Editing a minibinder against 6-carboxy-5,6,7,8-tetrahydropterin synthase

This site on bacterial 6-carboxy-5,6,7,8-tetrahydropterin synthase poses a problem of mixed chemistry. Arginine-rich helices lie beside nonpolar side chains and loops bearing amides, so a partner has to cover greasy surface without stranding charges or hydrogen-bonding groups. Here a 91-residue minibinder meets it with strands, a helix and loops. All structures and changes in binding are predictions, not measurements.

Target sequence: MGRTFRIEVDKDYFNFASAHFLVFADGKREPLHGHNYQVSVAVEGELDRAGMVLDFITFKPLVKQVCDELDHRTLIQQNCPNLKIQGEGKHVEVLYKGQRIVLPRRDALLLPIANTSTELLAEYIAGQLRRRVRQKFPGAKLKVIEVGVEETRGQRGFYKGAF

Starting binder: GPVTTTVFRREVAADSLGLRSVEAELIVDADGRRWFDLDIDYGAGGQTVAVSMPPERAIRTAENLVERFDLSDANKATIRELIAEMREAAR

Predicted complex (target, then binder):
Amino acid sequence: MGRTFRIEVDKDYFNFASAHFLVFADGKREPLHGHNYQVSVAVEGELDRAGMVLDFITFKPLVKQVCDELDHRTLIQQNCPNLKIQGEGKHVEVLYKGQRIVLPRRDALLLPIANTSTELLAEYIAGQLRRRVRQKFPGAKLKVIEVGVEETRGQRGFYKGAF
Amino acid sequence: GPVTTTVFRREVAADSLGLRSVEAELIVDADGRRWFDLDIDYGAGGQTVAVSMPPERAIRTAENLVERFDLSDANKATIRELIAEMREAAR
């Protein structure tokens, strides 16, 4: 029919500990530091034959998989215009003006985003989930995905978009 | 499910970051919305980034590979060919 419904998942284990830094609008970089991030996800859509938007038993592990891929990584905003990223043997080098951040390659996660704000991390996570959900629920009639990323208690960035 | 998919893939020769390939898959959903599933294989780094994103962001990501990575001129030309195909397909 035309009715849409919403589900939300917000489990304690939807978390990742990562290092990051922002580059502000004026082009200045903050120091490298870390957070214990918490993730929440909402999905809106029509019901399936069993009366569910998505089966929670199948959906929750997808959220955890995305969180686990970010966990214990240094997040690097590949699309930031103020940064140059290059390889150095088994390391990656991130250049910001005269400053170098050198990491073992496996410690760095290069993300196709302009900055590592909670909003853009939320958008990235939504894209990861969109792909996985399409694969696991090919017949689902989903409309909206919303992802929240909390870097400290009470501070969340959100992405809301088409599914 | 997806209505139509088209795959664009380029492999590149040796670079300092170990970039091996970029694959973009255009998905046109039932509502006519366009998405790229972008797979960037950083082979030597053991990372493949696979994410669904709007076409303009996928294209910008591929452009950044050309601009920010230490690629040979031949590899840059190869990725630029991919970008041109992505732009044409996204129209």

Every edit is in the binder, and each mutant is compared with the parent sequence, the best design up to that point.

1. N64A is expected to be a much weaker binder. Asn64, on the binder's first helix, lies against target Asn79 and hydrogen-bonds to it. Alanine has neither the reach nor the amide for this, and the mutant has no reliable docked position, suggesting that the pairing helps locate the helix.

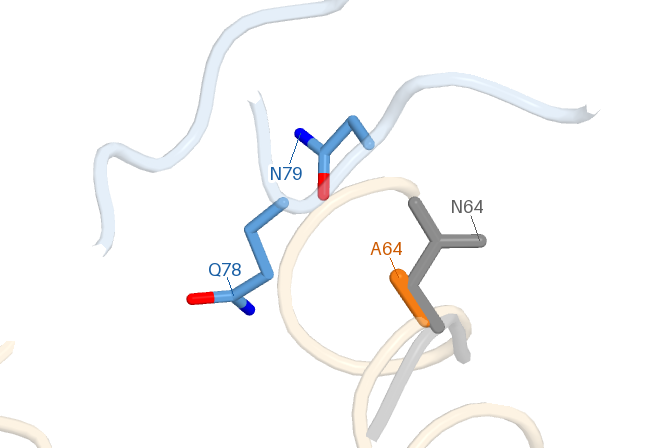
N64A laid onto the parent's pose near target Gln78 and Asn79, with the old side chain gray, the new one orange and target residues blue. These views use one predicted model apiece and draw its polar contacts as dashes; the description keeps to bonds found in a majority of the models.

2. R57K+R68Q ranks lower. On the same binder helix, Arg57 forms a salt bridge with target Glu123, and Arg68 rests against target Pro81. Lysine keeps the charge, whereas glutamine is shorter and neutral. The mutant's placement is uncertain, and the two effects cannot be separated.

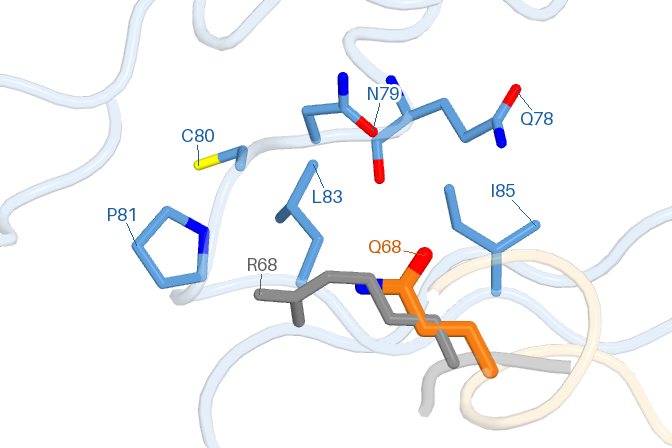
R68Q beside target Asn79, Pro81 and Ile85.

3. L65K+R68Q is strongly disfavored by the calculation, and no dependable complex emerges. Binder Leu65 only grazes target Gln78, so a lysine there may disturb the binder's own packing more than the interface. The change to binder Arg68, over target Pro81, could also be responsible.

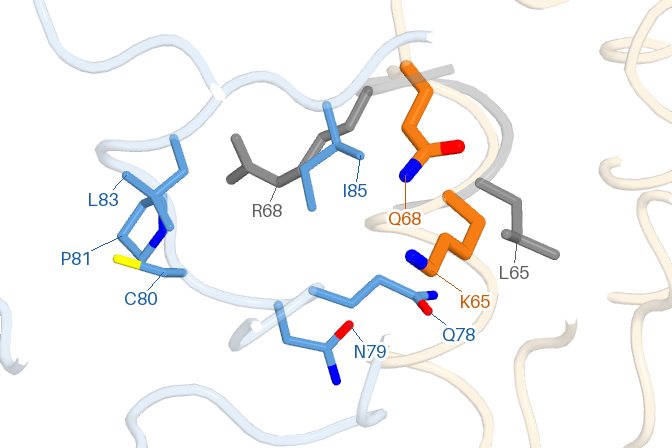
R68Q and L65K laid onto the parent's pose near target Gln78, Pro81 and Ile85.

4. R68M alone ranks far lower. Methionine offers a long, flexible chain that might cover target Pro81 as arginine does, yet the binder finds no settled position. Nonpolar contact is apparently insufficient, though the parent's contacts do not show what else arginine supplies.

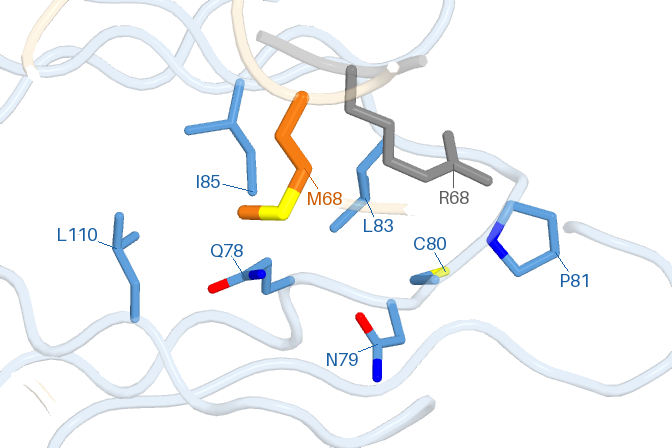
R68M laid onto the parent's pose near target Pro81, Leu83 and Ile85.

5. L17F+R68L is computed to be highly unfavorable. Binder Leu17 sits in a loop against target Gln86 and Gly87, where a phenyl ring may be too bulky. With no trustworthy model of the complex, that cannot be told apart from the cost of replacing binder Arg68.

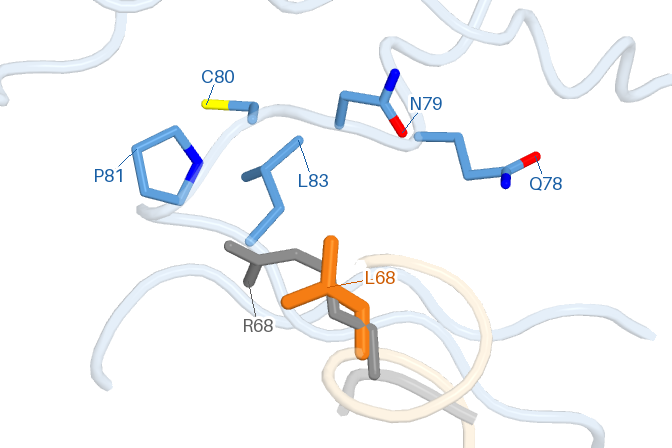
R68L laid onto the parent's pose near target Asn79, Pro81 and Leu83.

6. With R68S+F69L, the expectation is a far weaker binder, and its docking is unresolved. Binder Phe69, just past the first helix, covers target Gln78 and Leu110, while binder Arg68 covers target Pro81. Shrinking both plausibly strips away a continuous patch of contact.

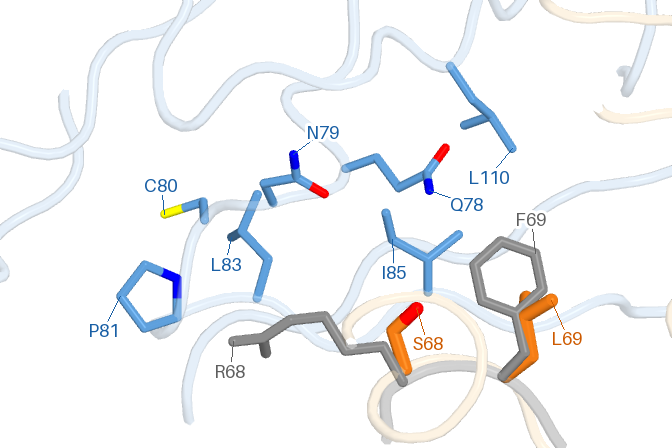
R68S and F69L laid onto the parent's pose near target Gln78, Pro81 and Leu110.

7. G43A is favored by the calculation and is carried forward. Neither residue makes lasting contact with the target from this binder loop. Elsewhere, binder Asp31 gains a salt bridge to target Lys143, and target Arg131 gains a hydrogen bond from the binder's Leu38 backbone and contact with its Ser52. Alanine restricts backbone freedom, so it may act by steadying the loop.

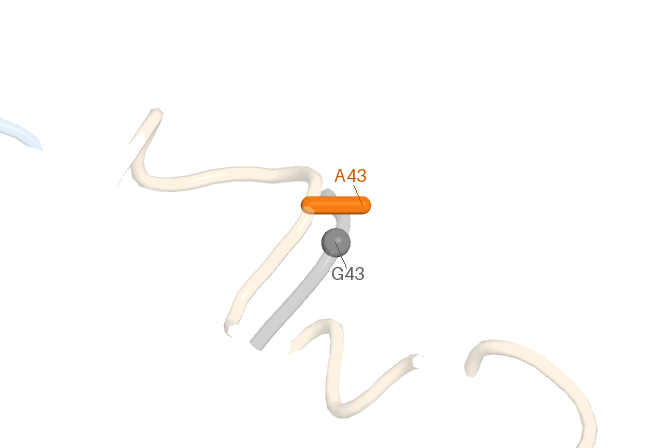
G43A, with no target residue close enough to be drawn.

8. V51I+D73E ranks higher, and both edits enter the parent sequence. On the binder's fourth strand, Ile51 lies against target Tyr124 and Gly127 just as valine does, and its extra carbon may fill the space better. Binder position 73, on the second helix, stays clear of the target with either acid. Neither edit can be credited separately.

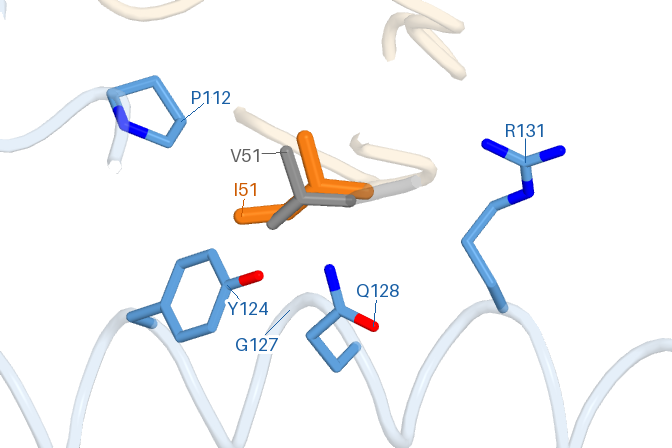
V51I among target Pro112, Tyr124 and Gly127.

9. L17N is expected to be a much weaker binder. In the current parent, binder Leu17 nestles against target Ile85, but asparagine only brushes target Gly87. The hydrogen bond from binder Gln47 to target Arg105 also disappears. A polar amide seems a poor substitute on this nonpolar spot.

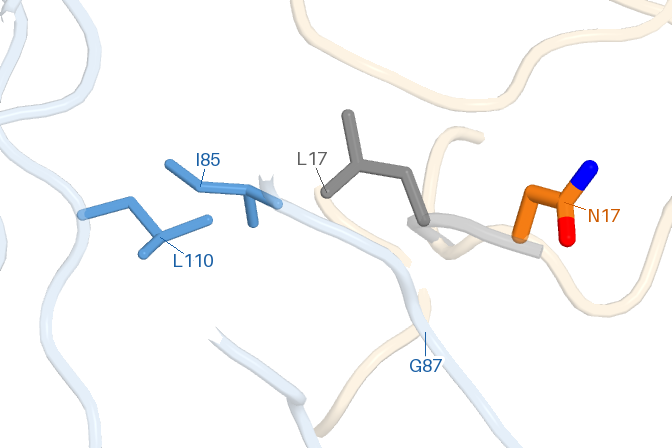
L17N near target Ile85, Gly87 and Leu110.

10. The calculation heavily disfavors L17N+Q47R, which cannot be placed with confidence. Gln47, on the binder's fourth strand, lies over target Leu109 and Leu110 and hydrogen-bonds to target Arg105 and the Leu110 backbone. Arginine would bring like charges together, but L17N is already costly by itself.

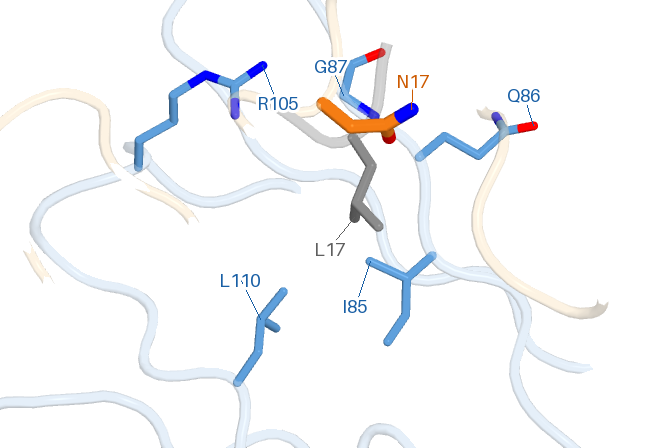
L17N near target Ile85, Gln86, Gly87 and Arg105.

11. A44I+Q47R ranks far lower, again without a credible pose. Binder Ala44 is a loop residue that only skims target Arg105. Binder Gln47 has much more to lose, so its replacement is the likelier cause, although this pair does not isolate it.

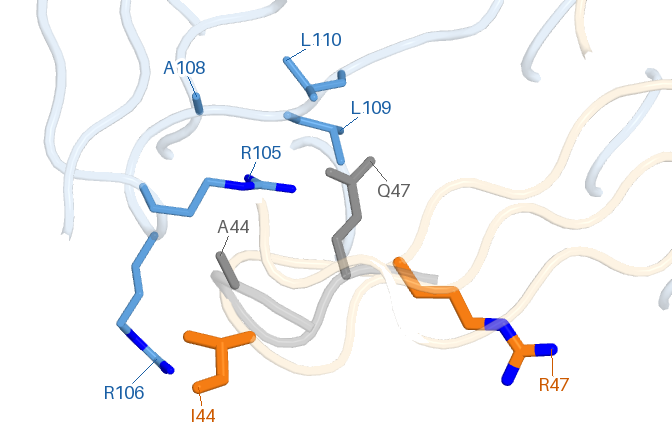
Q47R and A44I near target Arg105, Leu109 and Leu110.

12. A44I+A50G is computed to be about neutral, and the parent sequence stays. Binder Ile44 now leans on target Arg105, as does binder Tyr42. Binder Gly50 keeps its backbone hydrogen bond to target Gln128, which needs no side chain. The binder's Glu67 and Arg68 gain backbone hydrogen bonds to target Lys84 and Ile85, respectively, without net benefit. Isoleucine's apparent tolerance here adds to the suspicion of Q47R.

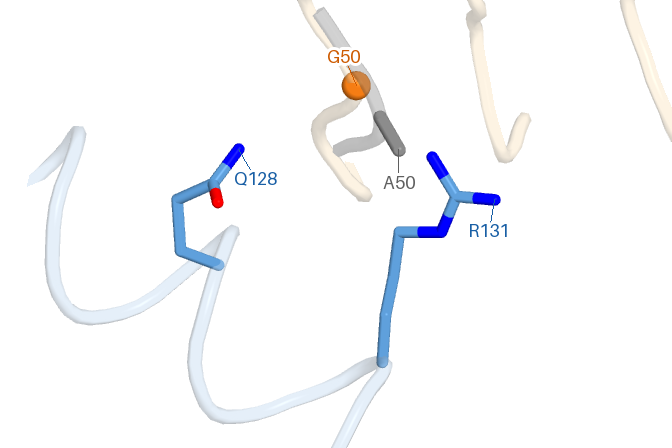
A50G beside target Gln128 and Arg131.

13. A44K+I51W is computed to be strongly unfavorable. Binder Trp51 touches more than isoleucine does, adding target Pro112, Ile113 and Glu123. However, binder Leu38 and Ser52 lose hold of target Arg131, and binder Arg57 no longer rests against target Glu123. The large ring may wedge the surfaces out of register. Binder Lys44 also brings positive charge near target Arg105, so the cause may be shared.

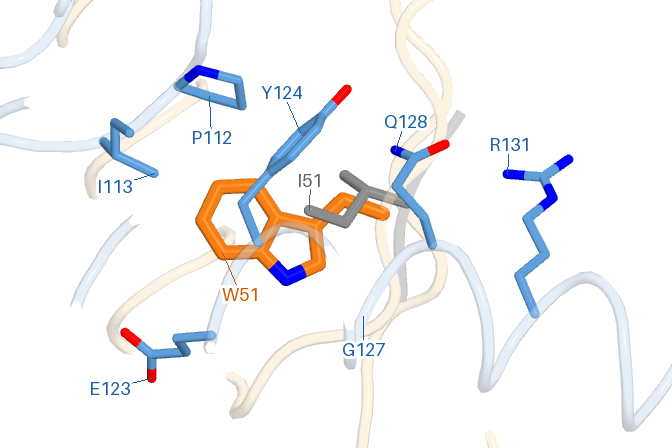
I51W among target Pro112, Ile113, Glu123, Tyr124 and Gly127.

14. R68Y ranks much lower and yields no convincing complex. Aromatic rings often stack well on proline, yet tyrosine does not replace binder Arg68 at target Pro81. Together with the methionine mutant, this suggests a need for arginine's particular reach, charge or hydrogen bonding.

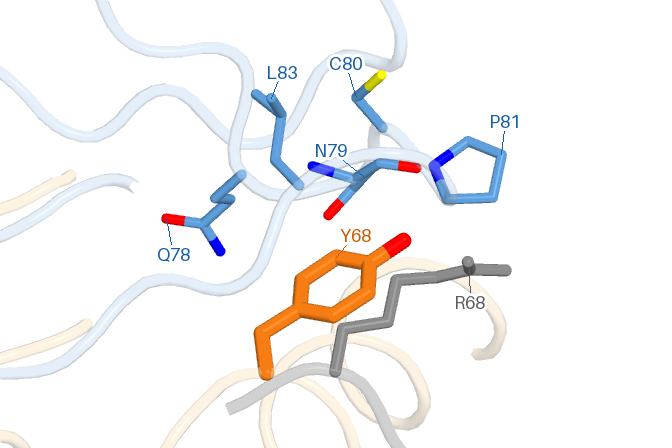
R68Y laid onto the parent's pose near target Asn79, Pro81 and Leu83.

15. A44D+N64H is expected to be a far weaker binder, with its position left uncertain. Aspartate at binder position 44 could in principle complement target Arg105. Histidine at binder position 64 can hydrogen-bond, but its ring may not reproduce the amide pairing with target Asn79. That would fit the N64A result, though neither edit is tested alone.

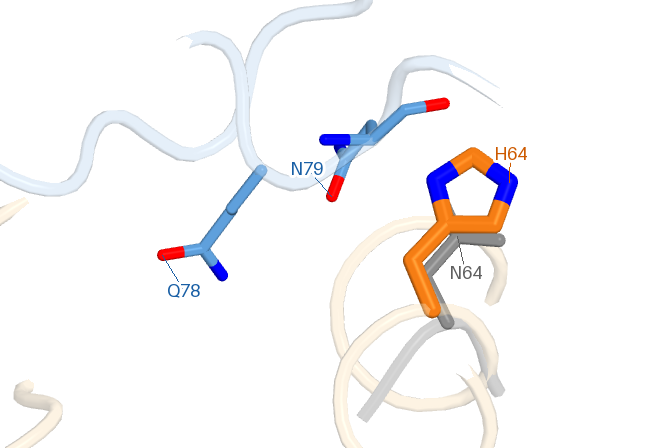
N64H laid onto the parent's pose beside target Gln78 and Asn79.

16. Y42H+A50D is sharply disfavored by the calculation. Tyr42, on the binder's third strand, hydrogen-bonds to target Gln78 and covers target Leu110, both of which the shorter histidine scarcely reaches. Binder Asp50 keeps its backbone bond to target Gln128 and meets target Arg131, but that arginine loses its bonds to binder Leu38 and Asp39. Binder Gln47 also releases target Arg105. The added acid may disrupt an arginine that already has partners.

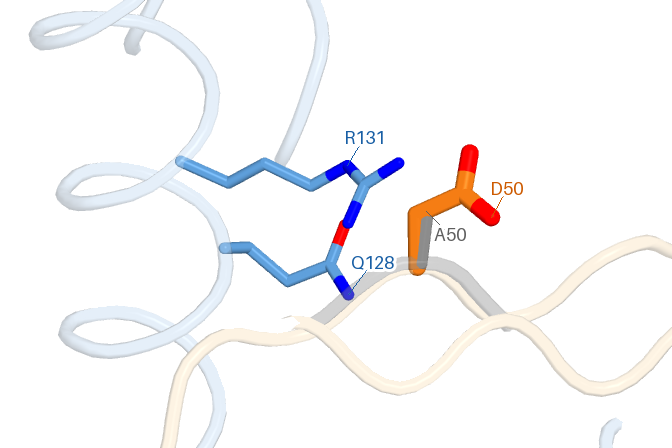
A50D beside target Gln128 and Arg131.

17. F36Y+R57N ranks higher, and both edits are kept. Binder position 36, on the third strand, has no persistent target contact with either ring, and binder Asn57 gives up the salt bridge to target Glu123. Meanwhile, binder Arg68 and Asp70 form backbone-to-backbone hydrogen bonds with target Ile85, and Asp70 meets target Gln86. The binder may be seated slightly differently, but the local contacts do not explain the gain or assign it to one edit.

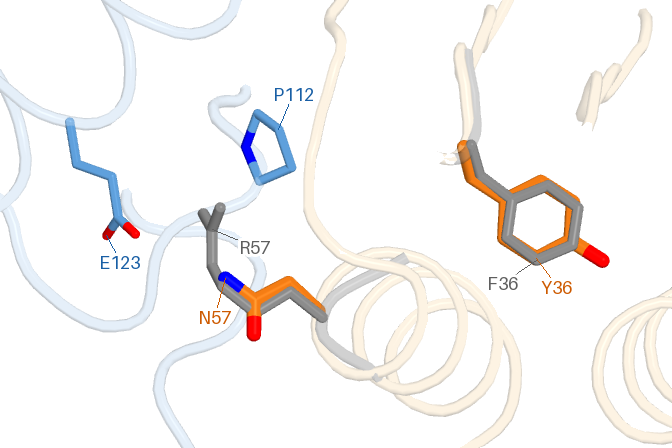
R57N and F36Y, with target Pro112 and Glu123.

The best design overall carries F36Y+G43A+V51I+R57N+D73E. It is predicted to be a much stronger binder than the starting design, and its interface is modelled with confidence.

Final binder: GPVTTTVFRREVAADSLGLRSVEAELIVDADGRRWYDLDIDYAAGGQTVAISMPPENAIRTAENLVERFDLSEANKATIRELIAEMREAAR

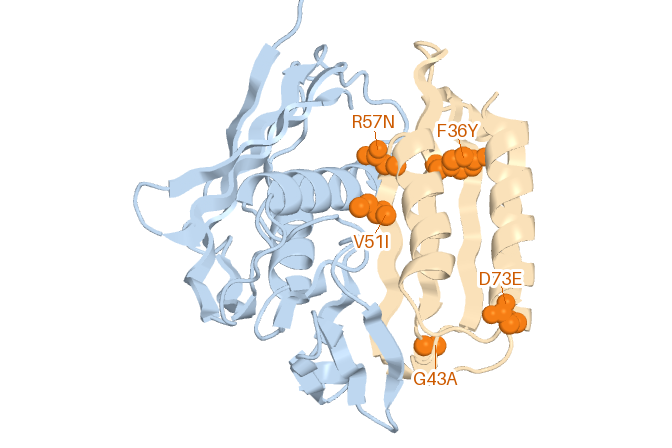
The final complex, with the target pale blue, the binder pale orange and side chains that differ from the start as orange spheres.

Against this target, the predictions favor a binder that holds the loop around target Asn79 and Pro81 with an amide at binder position 64 and arginine at 68. They favor a nonpolar leucine at binder position 17 against target Ile85. Binder Tyr42, Gln47 and Phe69 surround target Leu110, with the first two adding hydrogen bonds. These also look worth preserving, though they are changed only in pairs with other edits.

Along the target's helix, the favored design places a medium-sized branched side chain at binder position 51, against target Tyr124 and Gly127. Binder Asp37 and Asp39 answer target Arg131, Asp37 also pairs with target Arg134, and binder Trp35 covers target Arg130. These last three binder residues are never varied, so their importance is inferred from contacts alone. The salt bridge to target Glu123 appears dispensable, while small changes away from contact, such as alanine at binder position 43, can help.

The predictions argue against replacing binder Asn64 or Arg68, or making position 17 polar. More tentatively, they disfavor a bulky ring at binder position 51, positive charge near target Arg105, and another acid crowded against target Arg131. Additional contacts are not enough to improve predicted binding when existing ones are lost in exchange.